A phenylalanine on a short strand, flanked by a glycine and an arginine, marks the binding site on this MerR family transcriptional regulator from Bacillota. Beside it lie a polar loop and helices bearing a leucine and several basic side chains. The binder is a nanobody, numbered sequentially along its chain, as is the target.

Target sequence: MTQYTSGQFAKLANATLRTIRYYDKEGLLKPSFVASNGFRFYNDNDLIKLQQILLFKYLGFSLAEIKSMNLNDVDPLTLSNALFVQKKMVEEKIG

Starting nanobody: EVQLVESGGGLVQAGGSLRLSCVASGITVEDDQLAWYRQPPGNERDWVATIVGDNLYYADSVKGRFTVSRDNAKNTLYLQMNSLEPEDTATYYCWDHDDGIWGQGTLVTVSS

Predicted starting complex, target first:
């Protein structure tokens, strides 16, 4: 049951800290825990959710559309496989 | 590498004010979860205030007297301390929660 700071979490997902803070602010991805002194922490389940968000952004969905999808119901293994395939396709397109 | 350098500490009379500065390098103060802590002589380090994005958090003992802020252009975190009391005497530290880095501290002494 690993907890990550926002900075550690961003690094794990190859995302910026600004992106993580923005998703928290907009309600797209909230930290699993906010301490009484205001520090934010994320866990491994949150990492799966972030990967889902990033995949749908790559596919061209708006943040509003992604927010409406209720990502909690998506099978994580299926999403991870789809993300891997999409990432490979994008890498080949770029070159 | 991340570095935090505090300054602005000194001797001040009760009821006075001080502004502490924490100049950061290796991070962008706008993005990180940043906080002030203080360590009174002979005691443990206590949390004082946190700034995360637009959210501000304060320990009950300083609420209404201290204000945390930042200047993004100077990459600097501030702690404005008003209505200082002898109990505020401590070494004040800047903390970057995302990288786990402390500054070296700046001593504030409040005399009666």
């Amino acid at each position: 049951m690993t907890q990550y700071t926002s900075g550690q979490f961003a690094k794990l997902a190859n995302a910026t800290l600004r992106t993580i803070r923005y998703y928290d602010k907009e309600g797209l991805l909230k930290p699993s825990f906010v301490a009484s002194n205001g520090f934010r922490f994320y866990n491994d389940n949150d990492l799966i959710k972030l990967q889902q968000i990033l995949l749908f952004k790559y596919l061209g969905f708006s943040l509003a559309e992604i927010k409406s999808m209720n990502l909690n119901d998506v099978d994580p293994l299926t999403l991870s496989n789809a993300l891997f395939v999409q990432k490979k396709m994008v890498e080949e397109k770029i070159g | 590498e991340v570095q935090l350098v505090e300054s602005g500490g000194g001797l001040v009379q009760a009821g006075g004010s001080l502004r502490l500065s924490c100049v950061a390098s290796g991070i962008t103060v706008e993005d990180d979860q940043l906080a002030w802590y203080r360590q009174p002589p002979g005691n443990e380090r206590d949390w004082v205030a946190t700034i995360v994005g637009d959210n501000l958090y304060y320990a009950d003992s300083v609420k209404g007297r201290f204000t945390v802020s930042r200047d993004n252009a100077k990459n600097t975190l501030y702690l404005q301390m008003n209505s200082l009391e002898p109990e505020d005497t401590a070494t004040y530290y800047c903390w970057d929660h995302d990288d786990g880095i402390w500054g070296q501290g700046t001593l504030v002494t409040v005399s009666s």

All structures and binding effects described here come from computation, and none from laboratory measurement. Each step makes substitutions in the template, the best design up to that point, and is judged against it.

## Step 1: Q33L+Y57W

True or false: the Q33L+Y57W variant would outperform the template in binding the target.

Prediction: False, it would fall far short. The binder's Q33, in CDR1, hydrogen-bonds to target S6 and the R40 backbone, while its Y57, in CDR2, hydrogen-bonds to R40. Leucine cannot make such bonds, and tryptophan replaces the hydroxyl with bulk. The variant has no reliable placement, and either change could be responsible.

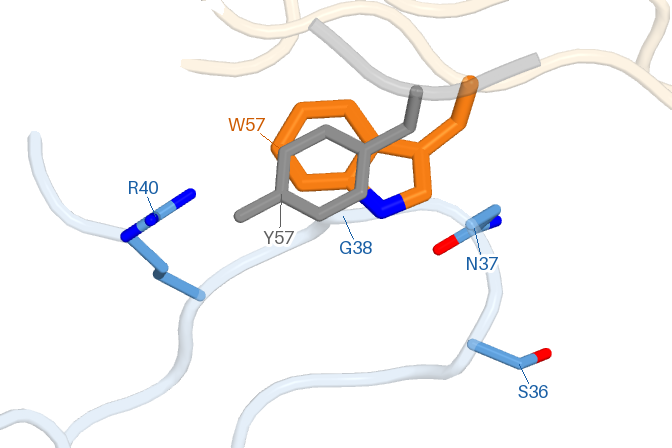
Y57W near target N37, G38 and R40, with the old side chain gray, the new one orange and target residues blue. In every panel, a dashed line is a polar contact in that particular model; the text follows the consensus of the predictions, so the two can differ.

## Step 2: D98S

Would D98S help or hurt the interaction with the target?

Prediction: Help. In CDR3, D98 hydrogen-bonds to the backbone of target S6 and G7. With serine, the binder's own backbone bonds to target T5 and G7, suggesting that a smaller side chain lets the main chains meet. Although binder D32 slips back from target L17, D98S enters the template.

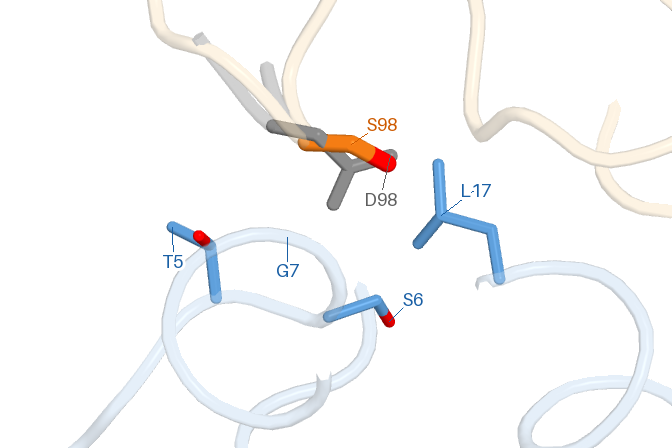
D98S beside target T5, S6, G7 and L17.

## Step 3: Y57N

Classify the effect of Y57N on interface affinity: enhancing, neutral, or detrimental?

Prediction: Detrimental. The tyrosine lies along target N37 and G38 and hydrogen-bonds to R40. The shorter asparagine reaches only N37, and in this template nothing appears to make up the loss.

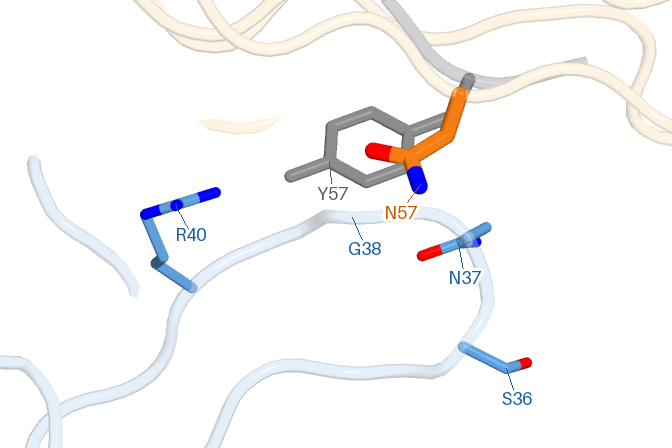
Y57N with target N37, G38 and R40.

## Step 4: Y57N+H97I

After Y57N+H97I, how well does this binder bind?

Prediction: Probably far less well than before. H97, in CDR3, rests against target T5, F39 and F41 and hydrogen-bonds to the R40 backbone. Isoleucine has neither its flat ring nor its polar nitrogens. No dependable binding mode emerges, and since Y57N alone costs less, H97I likely adds to the damage.

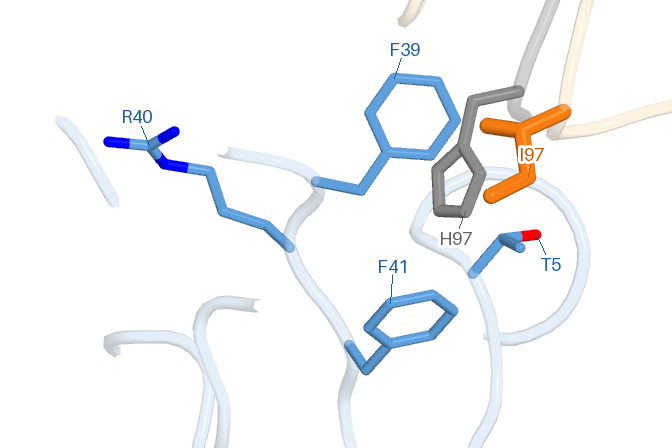
H97I among target T5, F39, R40 and F41.

## Step 5: Y57R+S98E

True or false: Y57R+S98E would bind the target better than the template does.

Prediction: False, it would underperform. Binder R57 trades the bond to target R40 for bonds to the backbone of target A35 and S36. Binder E98 bonds to target T5, S6 and G7 but loses the main-chain pairing with G7. The new bonds may be poor replacements, though the two effects cannot be separated.

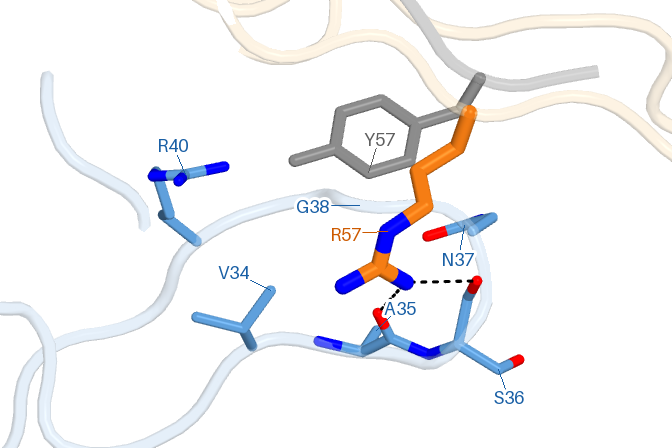
Y57R near target A35, S36, N37 and R40.

## Step 6: T50D

Would T50D strengthen or weaken the interaction?

Prediction: Weaken it greatly. T50, in CDR2, hydrogen-bonds to the backbone of target N37 and touches F39. Aspartate removes the hydroxyl donor and puts a charge beside an aromatic ring, which may be why the variant finds no convincing fit.

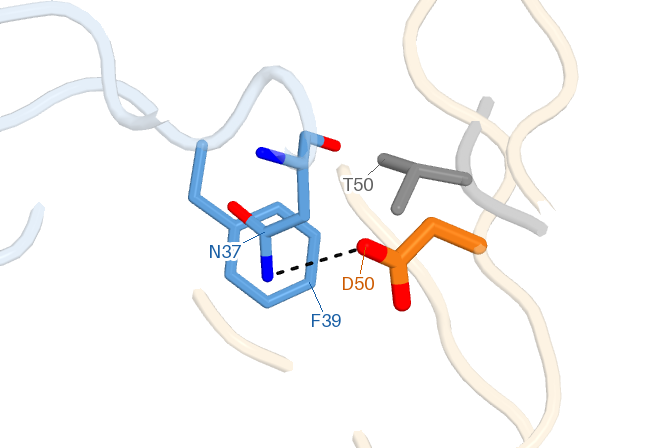
T50D next to target N37 and F39.

## Step 7: D31L+V52T

Is D31L+V52T enhancing, neutral, or detrimental for affinity?

Prediction: Strongly detrimental. D31, in CDR1, forms salt bridges with target R18 and R21, which leucine cannot do. V52, in CDR2, leans on target R40, and threonine makes that contact surface more polar. The complex becomes uncertain. Lost charge pairing is a plausible cause, but neither substitution is tested alone.

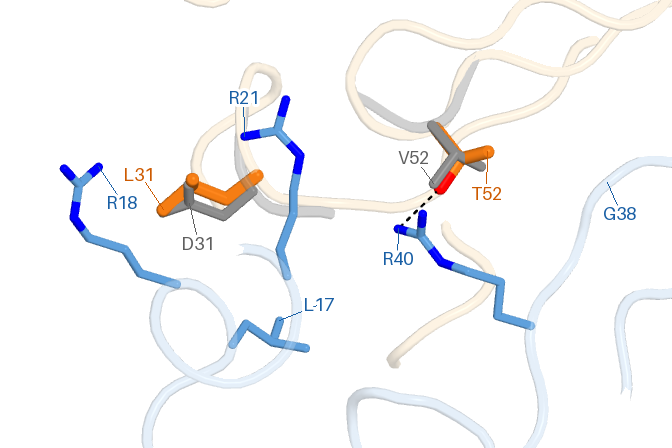
D31L and V52T with target L17, R18, R21 and R40.

## Step 8: D31Q+A35P

How well does the binder bind after D31Q+A35P?

Prediction: Probably much more weakly. Glutamine stays polar but lacks the charge that pairs with target R18 and R21. The binder's A35 touches target F39, and proline there could distort the binder's strand. Either could explain why no trustworthy arrangement is found.

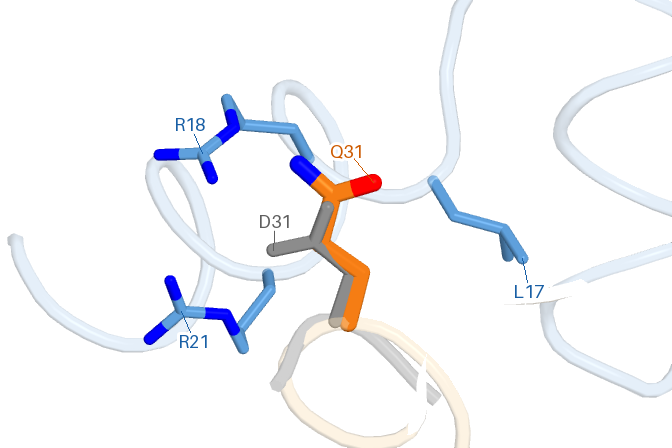
D31Q, overlaid on the earlier design's pose, near target L17, R18 and R21.

## Step 9: G53D+H97L

True or false: the G53D+H97L variant would outperform the template.

Prediction: False, it would do worse. In CDR2, G53 has no lasting target contact. Aspartate gains a salt bridge to target R21 but sits near the like-charged D24. Binder L97 still touches target T5, F39 and F41, without histidine's bond to the R40 backbone. Elsewhere, binder D99 pairs with target K11, and binder S98 leaves target L17. The repulsion and lost contacts may outweigh the new salt bridges.

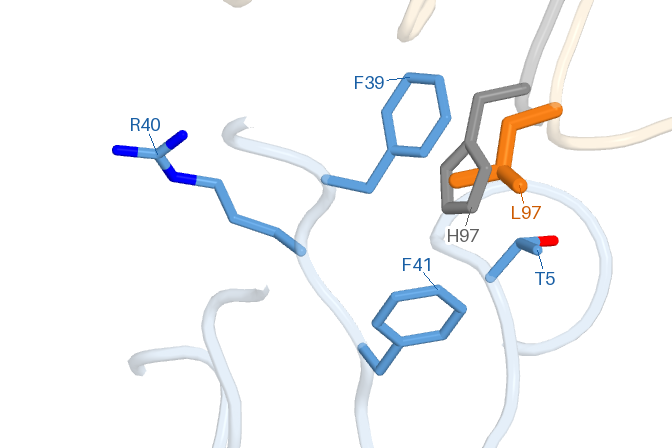
H97L against target T5, F39, R40 and F41.

## Step 10: D32L

Would D32L help or hurt binding?

Prediction: Hurt. D32, in CDR1, only grazes target L17. Leucine might seem a natural partner for it, yet the variant cannot be placed with confidence. So faint an original contact does not explain the decline.

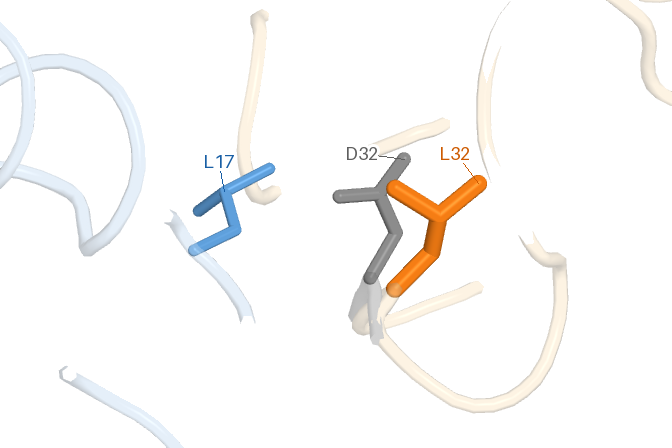
D32L beside target L17.

## Step 11: D32H+Y57N

Classify D32H+Y57N: enhancing, neutral, or detrimental?

Prediction: Enhancing. Binder H32 settles against target L17, which aspartate hardly reaches. Binder N57 touches target N37 and G38 without bonding to R40, and binder S98 gains a hydrogen bond to target S6. Because Y57N alone is unfavorable in this same template, the gain probably comes from histidine, by itself or in concert with asparagine. Both substitutions carry forward.

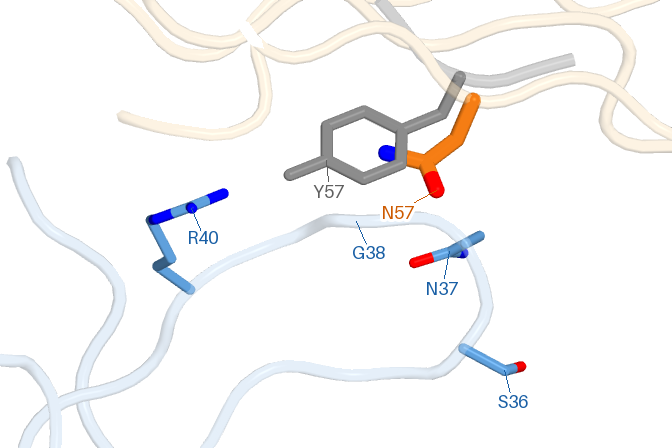
Y57N alongside target S36, N37, G38 and R40.

## Step 12: S98D

After S98D, how well does this binder bind?

Prediction: Probably less well than before. The restored aspartate bonds to the backbone of target S6 and G7, but gives up serine's bond to T5 and its main-chain pairing with G7. Binder E30 and D31 also lose their salt bridges to target R21, suggesting that a change in CDR3 can shift how CDR1 sits.

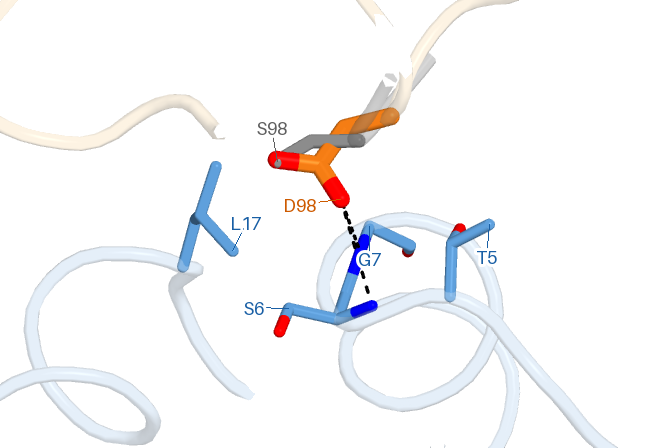
S98D with target T5, S6, G7 and L17.

## Step 13: H97I

True or false: H97I would improve on the template's binding.

Prediction: False, it would underperform. Isoleucine keeps contact with target F39 and F41 but loses T5. Histidine's polar ring seems better suited than a branched hydrocarbon to spanning the threonine and the aromatic pair.

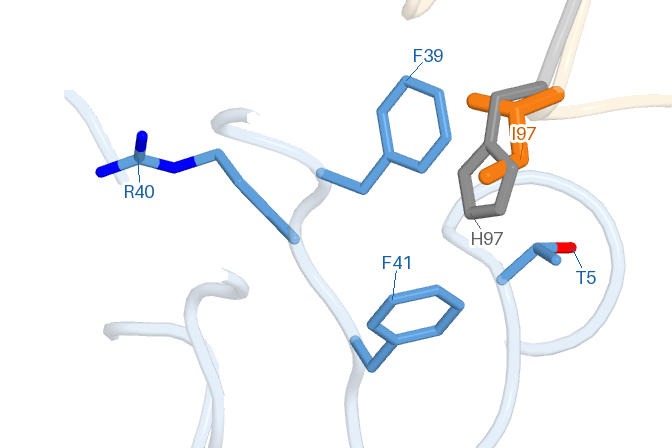
H97I near target T5, F39 and F41.

## Step 14: Q33N+S98L

Would Q33N+S98L help or hurt the interaction?

Prediction: Hurt, and badly. Asparagine may be too short to keep the bond from binder Q33 to the target's R40 backbone. Leucine at binder position 98 removes the hydroxyl and may crowd target T5, S6 and G7. No reliable complex forms, and the blame cannot be divided.

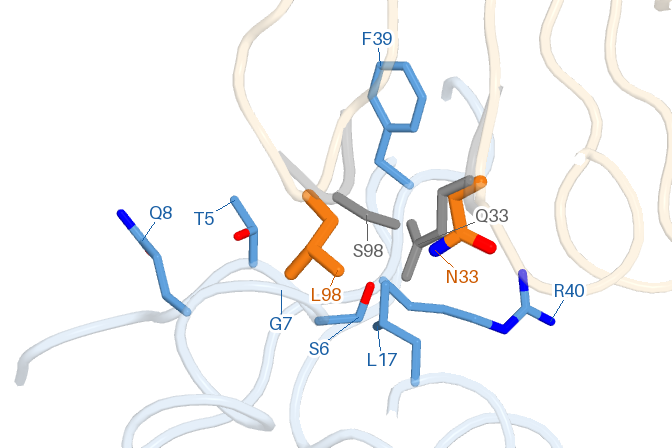
S98L and Q33N, overlaid on the earlier design's pose, near target T5, S6, G7 and R40.

## Step 15: T50L+S98Q

Is the effect of T50L+S98Q on affinity enhancing, neutral, or detrimental?

Prediction: Severely detrimental. Binder T50 bonds to the target's N37 backbone and touches G38 and F39, while binder S98 fits closely against target T5, S6 and G7. Both substitutions replace a small hydroxyl-bearing side chain with a larger one. Crowding at either site could leave the binder's position as uncertain as it is here.

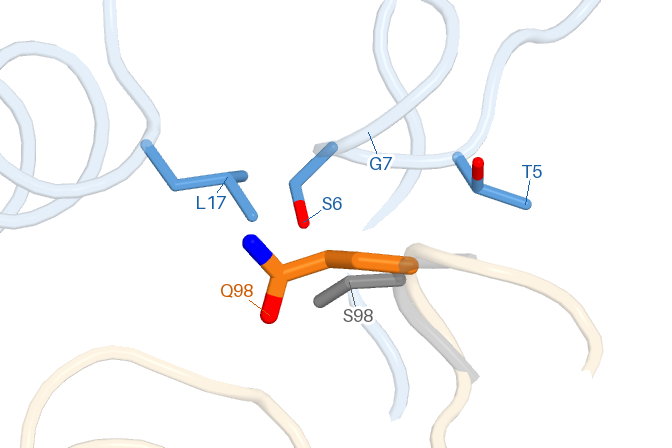
S98Q, overlaid on the earlier design's pose, beside target T5, S6, G7 and L17.

## Step 16: V52D

How well does the binder bind after V52D?

Prediction: Probably far less well. Aspartate turns valine's nonpolar contact with target R40 into a salt bridge, and binder Q33 gains a bond to the target's G38 backbone. However, binder E30 loses target R21, and binder D31 loses target L17. The new charge pair apparently cannot repay the lost packing and the disturbance to CDR1.

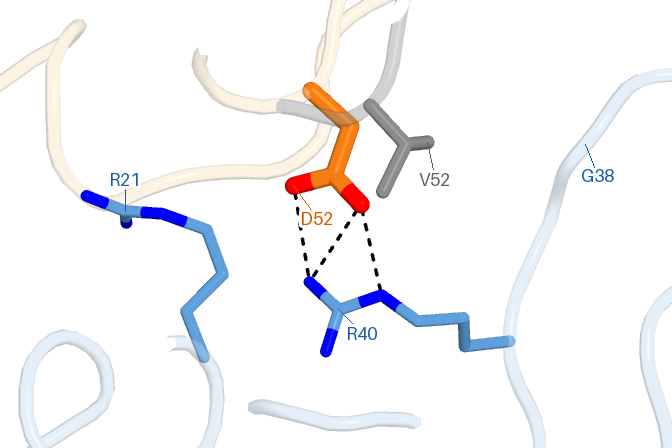
V52D with target R21, G38 and R40.

## Step 17: S98P

True or false: the S98P variant would outperform the template.

Prediction: False, by a wide margin. Proline has no hydroxyl or backbone NH, and it constrains the loop. Serine's hydrogen bonds to target T5, S6 and G7 all vanish, leaving only glancing contact, and binder D31 leaves target L17. This supports the idea that backbone bonding matters at position 98.

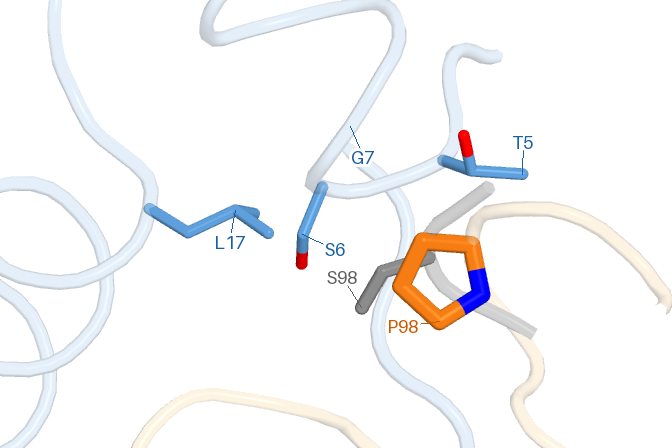
S98P near target T5, S6 and G7.

## Step 18: L34A

Would L34A help or hurt the interaction with the target?

Prediction: Neither, really. At the end of CDR1, leucine and alanine alike merely brush target F39, so this side chain seems to contribute little to the interface. The template keeps L34.

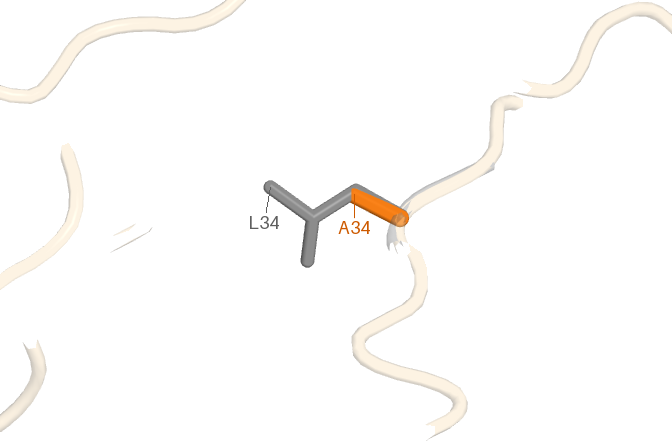
L34A, with no target residue close enough to be drawn.

## Step 19: T28D+V52Y

Classify the effect of T28D+V52Y on affinity: enhancing, neutral, or detrimental?

Prediction: Enhancing. In CDR1, T28 scarcely reaches target R18, whereas aspartate forms a salt bridge with it. Binder Y52 keeps valine's contact with target R40 and extends to R21, offering a broad ring of the kind arginines often lie against. Both changes are chemically plausible contributors, and both are kept, with their separate shares unknown.

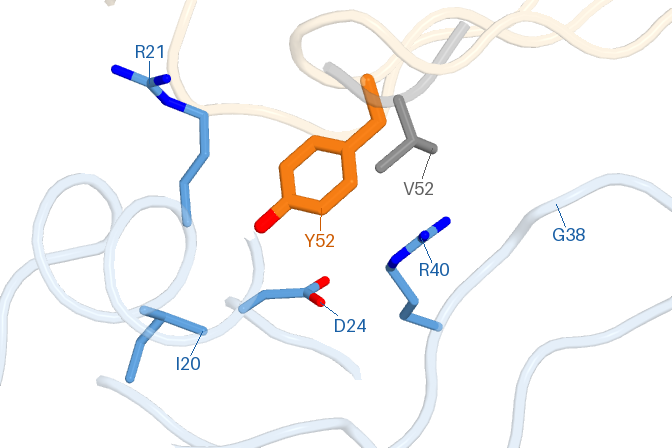
V52Y near target R21, D24 and R40.

## The resulting design

The best design overall carries T28D+D32H+V52Y+Y57N+D98S. It is predicted to bind far better than the starting nanobody, with moderate confidence in the modelled interface.

Final nanobody: EVQLVESGGGLVQAGGSLRLSCVASGIDVEDHQLAWYRQPPGNERDWVATIYGDNLNYADSVKGRFTVSRDNAKNTLYLQMNSLEPEDTATYYCWDHSDGIWGQGTLVTVSS

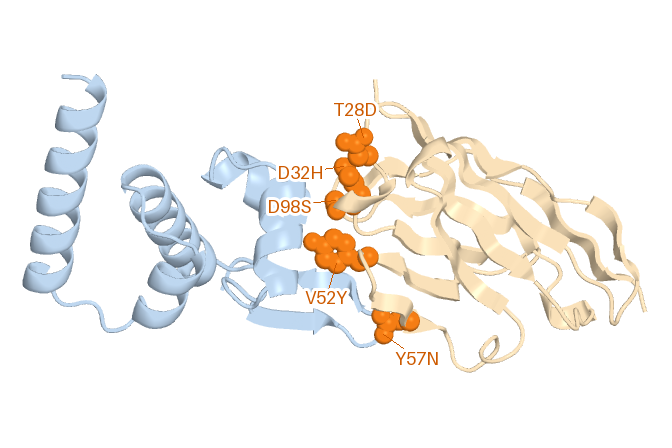
The whole final complex, with the target pale blue, the binder pale orange and side chains that differ from the start as orange spheres.

## What this target wants

The predictions favor a binder that surrounds target F39, here with A35, Y37, T50, W95 and H97, and anchors itself to the nearby backbone. Binder T50 bonds to the target's N37 backbone, Q33 to its R40 backbone and S6, and S98 to its T5–G7 stretch. Serine is preferred at 98 and histidine at 97. Every variant replacing Q33 or T50 fares far worse, though only T50D is tested alone.

On the helical side, the predictions favor acidic residues at binder positions 28, 30 and 31, facing target R18 and R21, and histidine at 32 against target L17. Position 52 appears to want a side chain that packs against the target's arginines, as tyrosine does. Asparagine at 57 succeeds only in the company of H32.

The computed results argue against aspartate at binder positions 50 and 52, leucine at 32, aliphatic replacements at 97, and proline or larger side chains at 98. They also suggest keeping the charge of D31. A new salt bridge is not enough to improve predicted binding when it comes at the expense of existing packing and hydrogen bonds.